Interviewer: The target is a MOR1-like protein from rosids, possibly a single domain of it: METEKLSEKPEDIEPAEMSLEEIESRLGSLIQEDVISQLKSAVWKERLEAISSLKQQVEGLQDLDRSVEILIYLLCTLPGWNEKNVQVQQQVIEVITYLASSATKFPKKCVVLCLLGKYKFYSHFPITCF

The starting design is a 67-residue minibinder: EEEEEEQMLKLLEKTLKQLEVFYKILAEDEEEVETREEQEEIKILKAFMKYFIKALKIIIKKKEKEL

Predicted complex (target, then binder):
């Protein structure tokens, strides 16, 4: 348990990696399929519209605690680590912050998943300062 | 451009808010966990979060002065 592998990387200990196919299966009808397709778009404005739609759908859920984990897996996979558009990143952060603030029990694994690589810009800025 | 720098500042501010929420969650979890191993994990995460929050506040202040 105390191996250096824990700190190196793979968040596999806390968040099991989940394929996009598994994520879509567990989402079921929670999020509309068009929104998922838009998140895969090469056009950033379509990705932004998708995140905005996702946020609205998430804000309408009554029992967030059941959905938080799968929603975090989704957001950390799409748009993923390579999202370069700052406005899309802002919206992703807003959805994640809403989930963390609104859920009664936001899992520690979700905190770890969000920190380790999906927020490229904030990791980049601290490194640049050092 | 100037619009890009303003958007970056907004991103940093939203990131800071997110990190502060995460820190609160970890602090609450620390009081509830039962094993020493879990307690050590949370302590490490809290220390990391505190460092990130401090660094991010400094970066935001610098960006605000530049704009």
């Amino acid at each position: 348990m105390e191996t250096e592998k824990l700190s190196e990387k793979p968040e596999d200990i806390e968040p099991a990696e989940m394929s996009l196919e598994e994520i879509e299966s567990r989402l079921g009808s929670l999020i509309q399929e068009d929104v998922i397709s838009q998140l895969k778009s090469a056009v950033w404005k379509e990705r932004l519209e998708a995140i905005s739609s996702l946020k609205q759908q998430v804000e309408g859920l009554q029992d967030l605690d059941r959905s938080v984990e799968i929603l975090i897996y989704l957001l950390c996979t799409l748009p993923g680590w390579n999202e370069k558009n700052v406005q899309v990143q802002q919206q992703v952060i807003e959805v994640i912050t809403y989930l963390a603030s609104s859920a009664t029990k936001f899992p520690k694994k979700c905190v770890v998943l969000c920190l380790l690589g999906k927020y490229k810009f904030y990791s980049h800025f601290p490194i640049t300062c050092f | 451009e100037e619009e890009e720098e303003e958007q970056m500042l907004k991103l940093l501010e939203k990131t800071l808010k997110q990190l502060e929420v995460f820190y609160k969650i970890l602090a609450e979890d620390e009081e509830e966990v039962e094993t020493r191993e879990e307690q050590e994990e949370i302590k490490i995460l809290k220390a990391f979060m505190k460092y990130f929050i401090k660094a991010l506040k400094i970066i935001i202040k610098k960006k605000e002065k530049e704009l």

How does it sit?

Designer: Its first helix lays Leu11, Gln18 and Phe22 along a largely nonpolar strip of the target, running from Val86 past Ile93 and Ile96 to Phe106. Its second helix covers the target's Val112, Leu115 and Tyr122. These structures, and every binding effect I describe, are computed predictions, not experimental findings.

Interviewer: What happens with Q7H, Q18K and L19M together?

Designer: Predicted affinity falls sharply. In the parent, our best design so far, Gln7 hydrogen-bonds to the target's Gln90, Gln18 rests on its Ile93 and Ile96, and Leu19 grazes its Leu115. The variant has no reliable pose. A charge against those isoleucines may be costly, but no change is isolated.

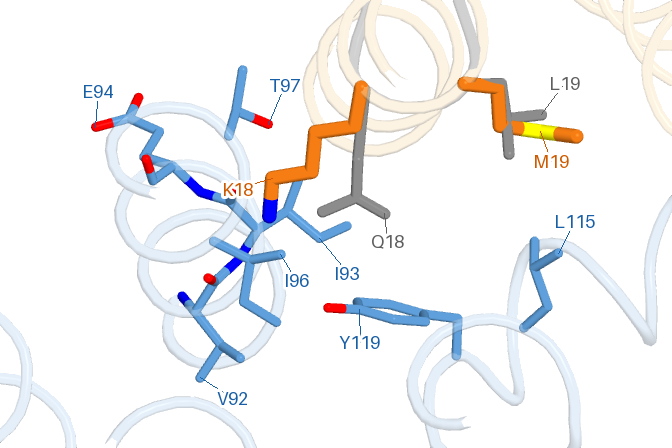
Q18K and L19M overlaid on the parent's pose near target Ile93, Ile96 and Leu115, with old side chains gray, new ones orange and target residues blue. Only one of the repeated predictions is pictured each time, with dashes for its possible hydrogen bonds; some don't hold up in repeat predictions, and the text doesn't count them.

Interviewer: And M8A, Q18W and F22Y?

Designer: That variant is far less likely to bind, by the model, and finds no clear placement. The parent's Met8 hardly meets the target, but its Phe22 sits among the target's Ile96, Ala100, Phe106, Val111 and Cys114. Extra bulk at binder position 18 or 22 could disrupt the fit.

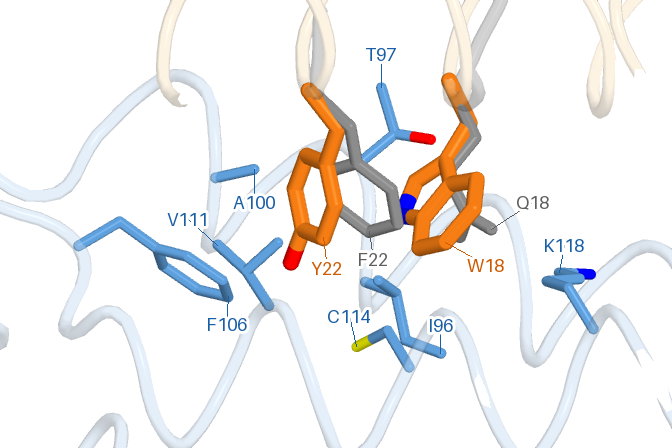
F22Y and Q18W with target Ile96, Phe106 and Val111.

Interviewer: How about Q18D, D29L and I59L?

Designer: It comes out far behind in the prediction, with no dependable pose. Binder Asp29 only brushes the target in the parent, while Ile59 lies against target Phe125 and Cys129. I suspect the carboxylate facing the target's Ile93 and Ile96, since burying charge is expensive, though the other changes may contribute.

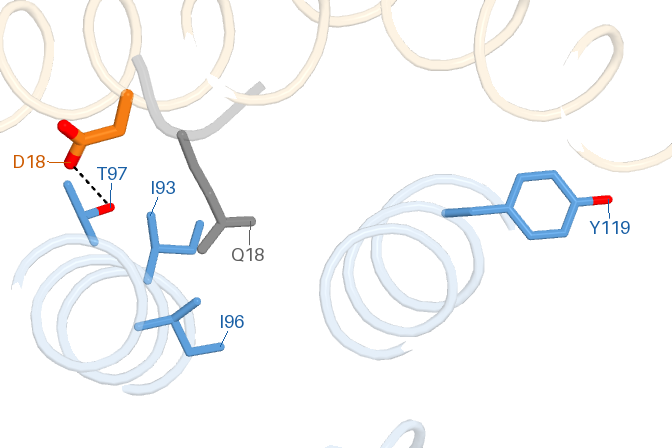
Q18D beside target Ile93, Ile96 and Thr97.

Interviewer: What do Q7G, I25L and K63F do?

Designer: Together they are predicted to be very harmful, and the placement becomes uncertain. Glycine removes the side chain that bonds to target Gln90 and tends to loosen helices. Leucine reshapes the binder's contact with target Ala100 and Phe106, while binder Lys63 has no steady partner to lose. Their effects can't be separated.

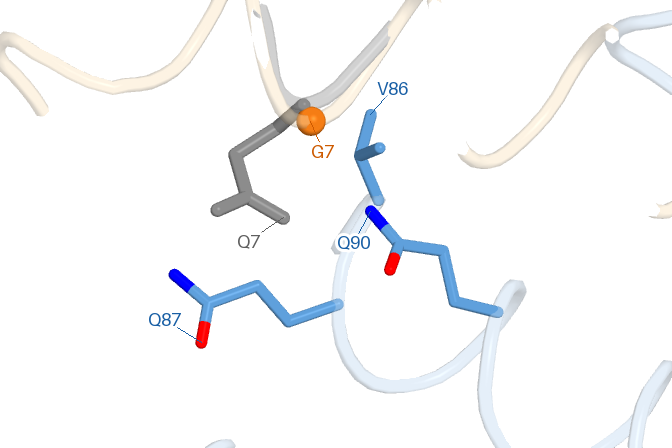
Q7G overlaid on the parent's pose near target Val86, Gln87 and Gln90.

Interviewer: What about K14N, E37R and M49I?

Designer: We expect a much weaker binder. Its Asn14, short and neutral, loses the salt bridge that lysine makes to target Glu94, and its Gln7 stops hydrogen-bonding to target Gln90. Binder Ile49 still meets target Leu115, and Arg37 makes no lasting contact. The lost polar links may outweigh gains elsewhere, including a bond from binder Gln18 to target Thr97.

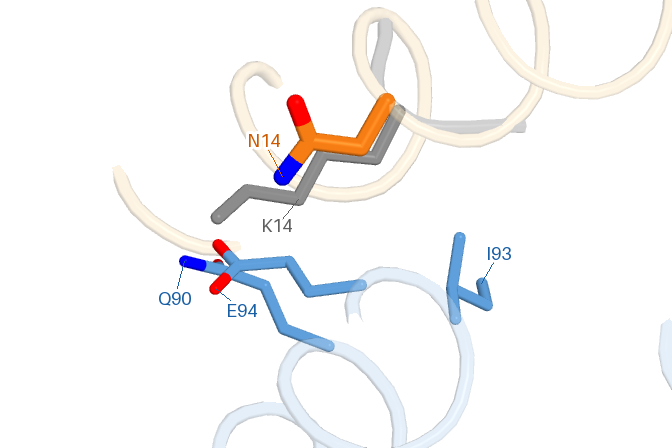
K14N with target Gln90, Ile93 and Glu94.

Interviewer: And V21I, F22Y and D29T?

Designer: Predicted affinity drops steeply, and the model can't place the variant with confidence. The parent's Val21 and Phe22 both touch target Ala100, so enlarging them may crowd that spot. F22Y recurs here, but again in company.

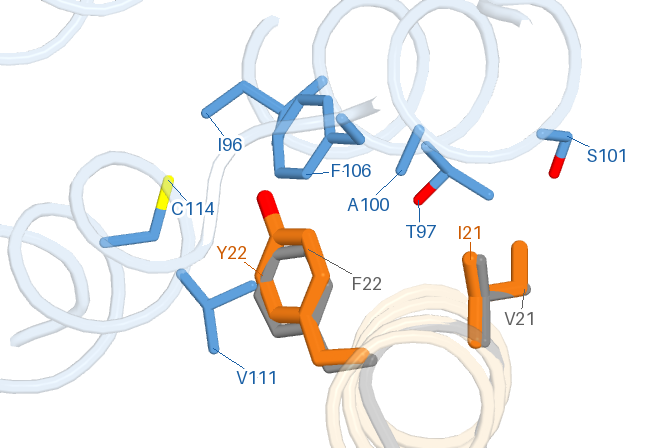
F22Y and V21I overlaid on the parent's pose near target Ile96, Ala100 and Phe106.

Interviewer: What does L11H do alone?

Designer: It makes binding far less likely, by the model. The parent's Leu11 nestles among the target's Val86, Gln89, Gln90 and Ile93, whereas histidine yields no trustworthy pose. A flat, polar ring is presumably a poor substitute for leucine's greasy branches.

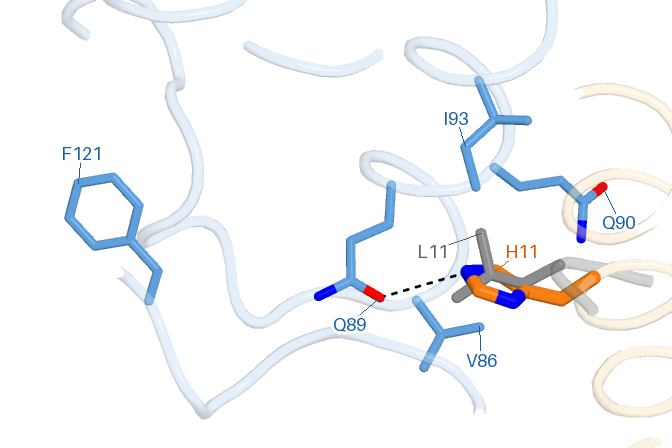
L11H among target Val86, Gln89, Gln90 and Ile93.

Interviewer: And F22Y by itself?

Designer: It is predicted to be severely harmful, leaving no settled pose. Tyrosine adds just a hydroxyl, but the target pocket around Phe106 and Val111 probably offers it neither room nor a hydrogen-bond partner. This change could suffice to explain the earlier variants that contain it.

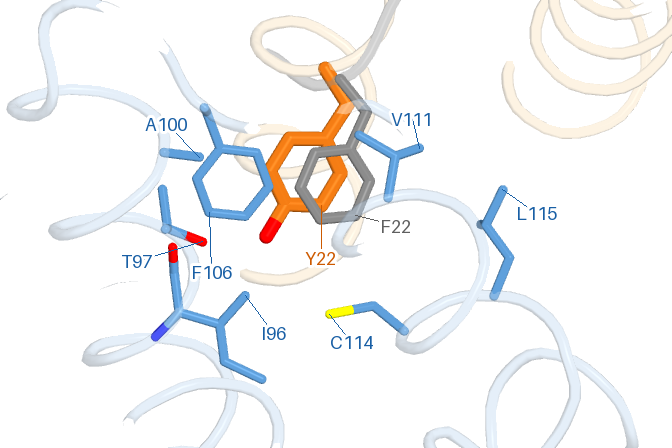
F22Y overlaid on the parent's pose among target Ile96, Phe106, Val111 and Cys114.

Interviewer: How does Q18L fare?

Designer: Predicted affinity rises, and this variant becomes the parent. Leucine keeps glutamine's contacts with target Ile93 and Ile96 and adds Thr97. A medium-sized nonpolar side chain seems to suit this patch, consistent with the results for variants bearing lysine, aspartate or tryptophan there. The pose also shifts: binder Phe22 reaches target Leu115, Ile25 reaches Val111 and Lys14 hydrogen-bonds to Gln90, while binder Glu41 and Leu45 release target Lys108.

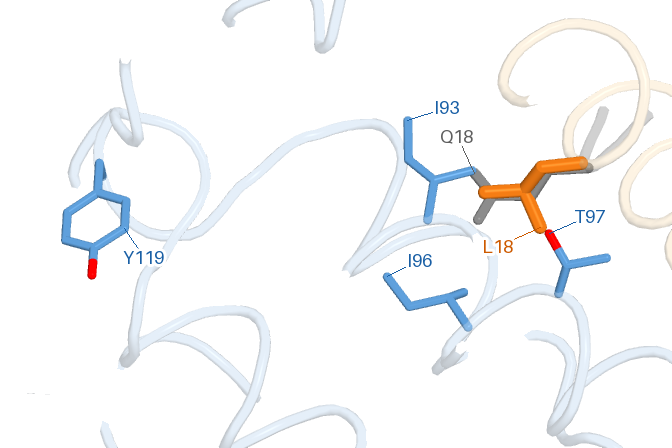
Q18L with target Ile93, Ile96 and Thr97.

Interviewer: On that parent, what about L11F, F22Y and E32L?

Designer: The variant falls far behind in the prediction and has no convincing pose. The parent's Glu32 lacks a steady partner, but its Leu11 and Phe22 are both well seated. Since F22Y is so damaging alone in the model, we learn little about the other changes.

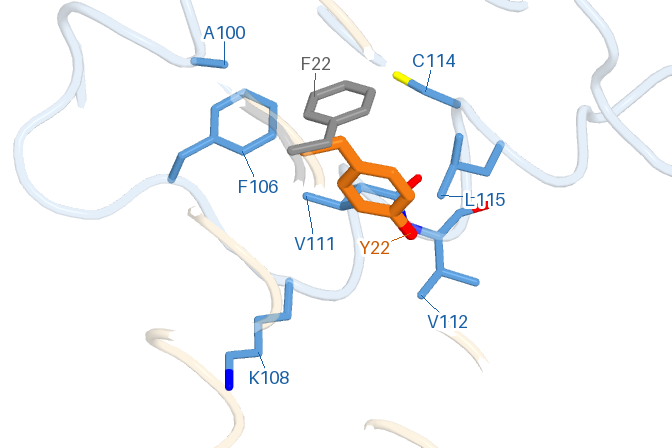
F22Y overlaid on the parent's pose near target Phe106, Val111 and Leu115.

Interviewer: And M49K?

Designer: It is expected to be a much weaker binder. Methionine lies against target Leu115, while lysine holds no stable contact. The charged tip probably prefers water, leaving that nonpolar spot poorly covered.

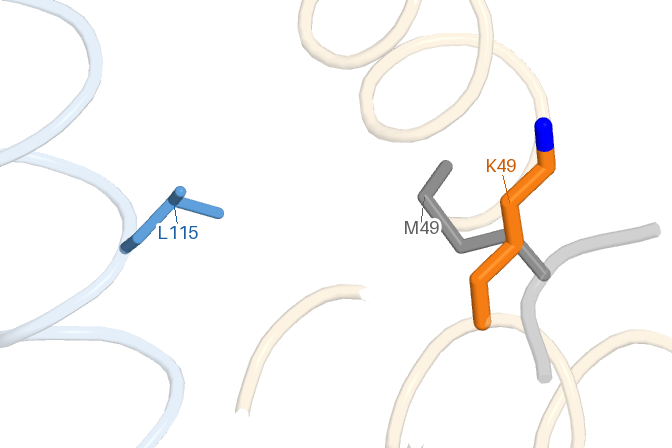
M49K near target Leu115.

Interviewer: What comes of K10R, L45M and F52W?

Designer: Predicted affinity is about unchanged, so the parent stays. Binder Arg10 skims target Gln90 as lysine does. Binder Met45 keeps target Val112 and Leu115 and adds Leu116, and Trp52 reaches target Pro126 where phenylalanine has no steady contact. Touching more of the target evidently need not help.

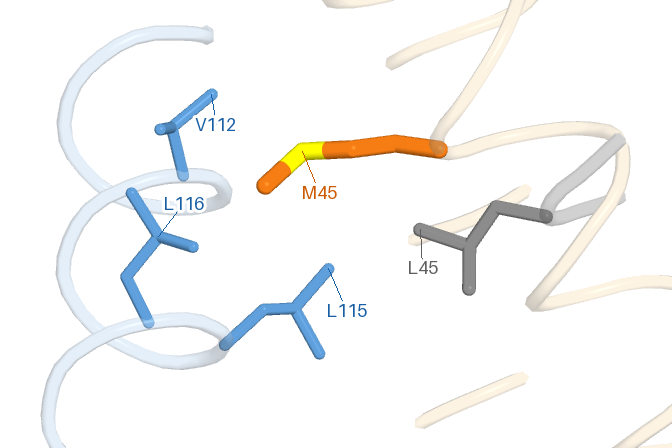
L45M with target Val112, Leu115 and Leu116.

Interviewer: How about I44M?

Designer: It is predicted to be harmless, with no real gain. Neither side chain engages the target consistently, which may explain the indifference, although binder Phe48 picks up target Tyr119.

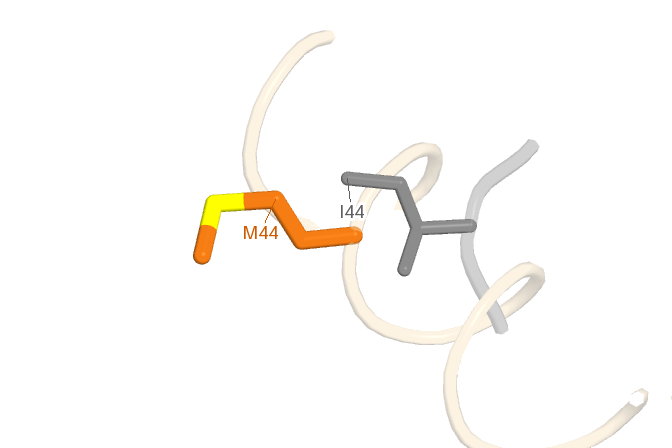
I44M, with no target residue close enough to be drawn.

Interviewer: And K10I?

Designer: It comes out roughly level in the prediction. Isoleucine leans on target Gln90, which lysine only grazes, but binder Lys14 loses its hydrogen bond to that residue. The effects may cancel, and the change isn't kept.

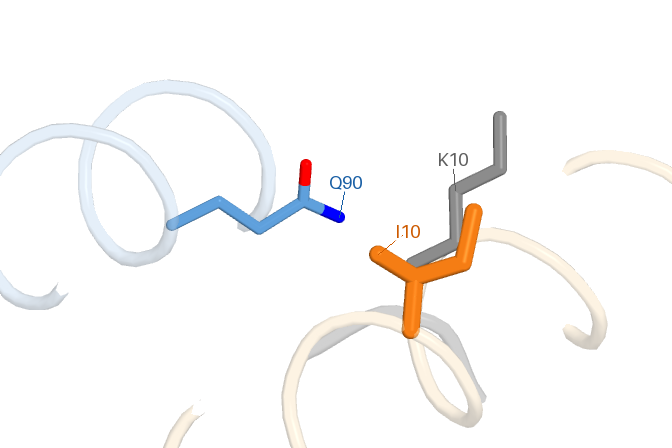
K10I beside target Gln90.

Interviewer: What happens with D29H, V33T and F52Y?

Designer: This variant is expected to be a stronger binder and becomes the parent. Where Asp29 has no steady contact, the binder's His29 hydrogen-bonds to the backbone of target Phe106 and Lys108 and rests against Pro107 and Lys108. Binder Thr33 stays unengaged, and Tyr52 just brushes target Tyr122. The pose shifts, giving binder Glu38 a salt bridge to target Lys108, but costing binder Leu26 a backbone bond there and Phe22 and Ile25 their recently gained contacts. Histidine, able to donate and accept hydrogen bonds, is the likeliest contributor, though no variant isolates it.

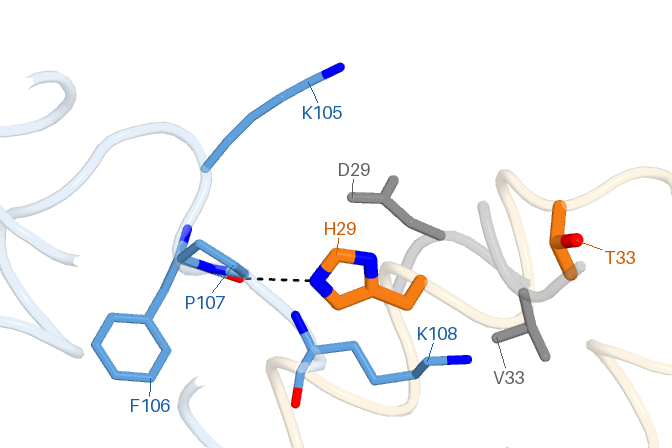
D29H and V33T by target Lys105, Phe106, Pro107 and Lys108.

Interviewer: What does L45I do?

Designer: Predicted affinity holds about steady, and the parent stays. Leucine now only skims target Lys108 and Val112, and isoleucine is similarly loose against Val112 and Leu115. Binder Tyr52 and Ile59 gain target Pro126 and Cys129, respectively, without evident benefit.

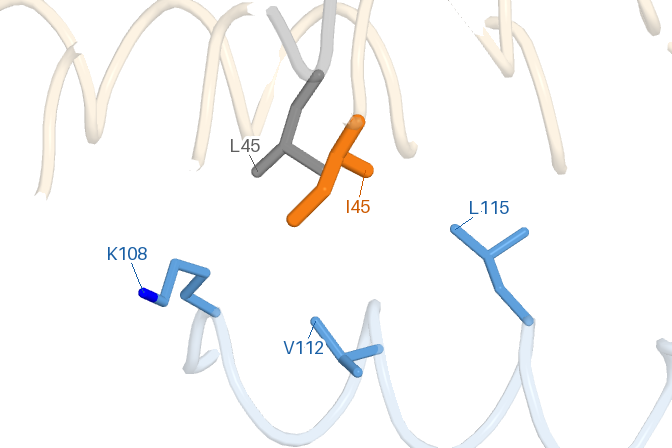
L45I near target Lys108, Val112 and Leu115.

Interviewer: And I42D?

Designer: The variant is less likely to bind, by the model. Aspartate trades isoleucine's packing against target Lys108 for a salt bridge, and binder His29 loses its backbone bonds and its contact with target Pro107. The new charge pair apparently doesn't repay the weakened hold on that loop.

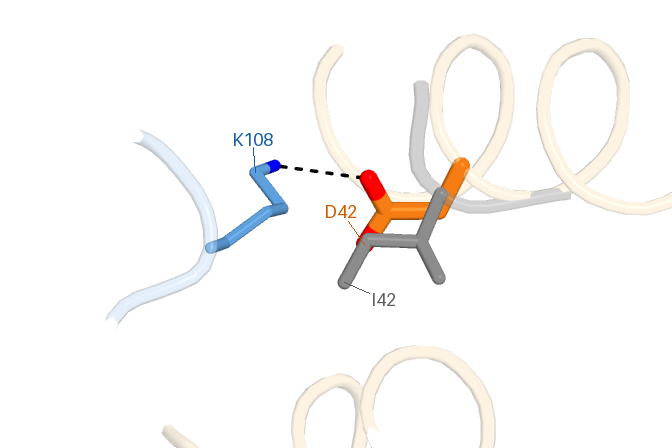
I42D with target Lys108.

Interviewer: Which design is best overall?

Designer: The one carrying Q18L, D29H, V33T and F52Y, which comes out far ahead of the start in the prediction, with a confidently modelled interface: EEEEEEQMLKLLEKTLKLLEVFYKILAEHEEETETREEQEEIKILKAFMKYYIKALKIIIKKKEKEL

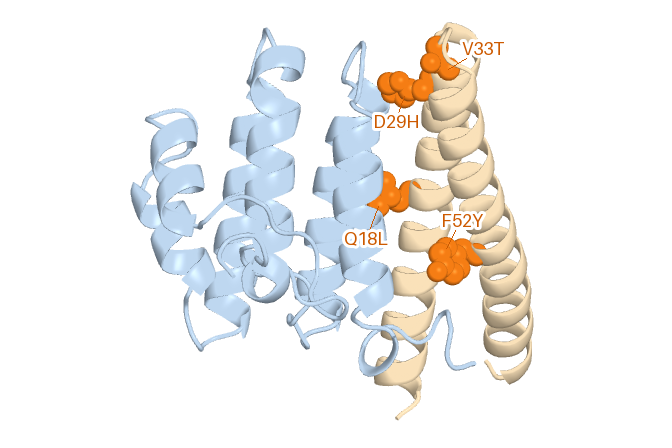
The final complex, with the target pale blue, the binder pale orange and side chains that differ from the start as orange spheres.

Interviewer: What does this target want from a binder?

Designer: The predictions favor a nonpolar core of binder residues: Leu11 by target Val86, Leu18 over Ile93 and Ile96, Phe22 in the pocket by Phe106 and Val111, and Met49 on Leu115. Polar links flank it, though their individual worth is less certain. At one end, binder Gln7 bonds to target Gln90 and Lys14 pairs with Glu94. At the other, binder His29 grips the backbone of the target's loop, while Glu38, Glu41 and Ile42 surround target Lys108.

Binder positions 10, 44 and 45 tolerate the changes tried but offer little. The predictions argue against histidine at binder position 11, tyrosine at 22, lysine at 49 and aspartate at 42, and more tentatively against charge or great bulk at 18. They favor keeping the core nonpolar and closely fitted, with polar groups at its edges where the target offers a partner.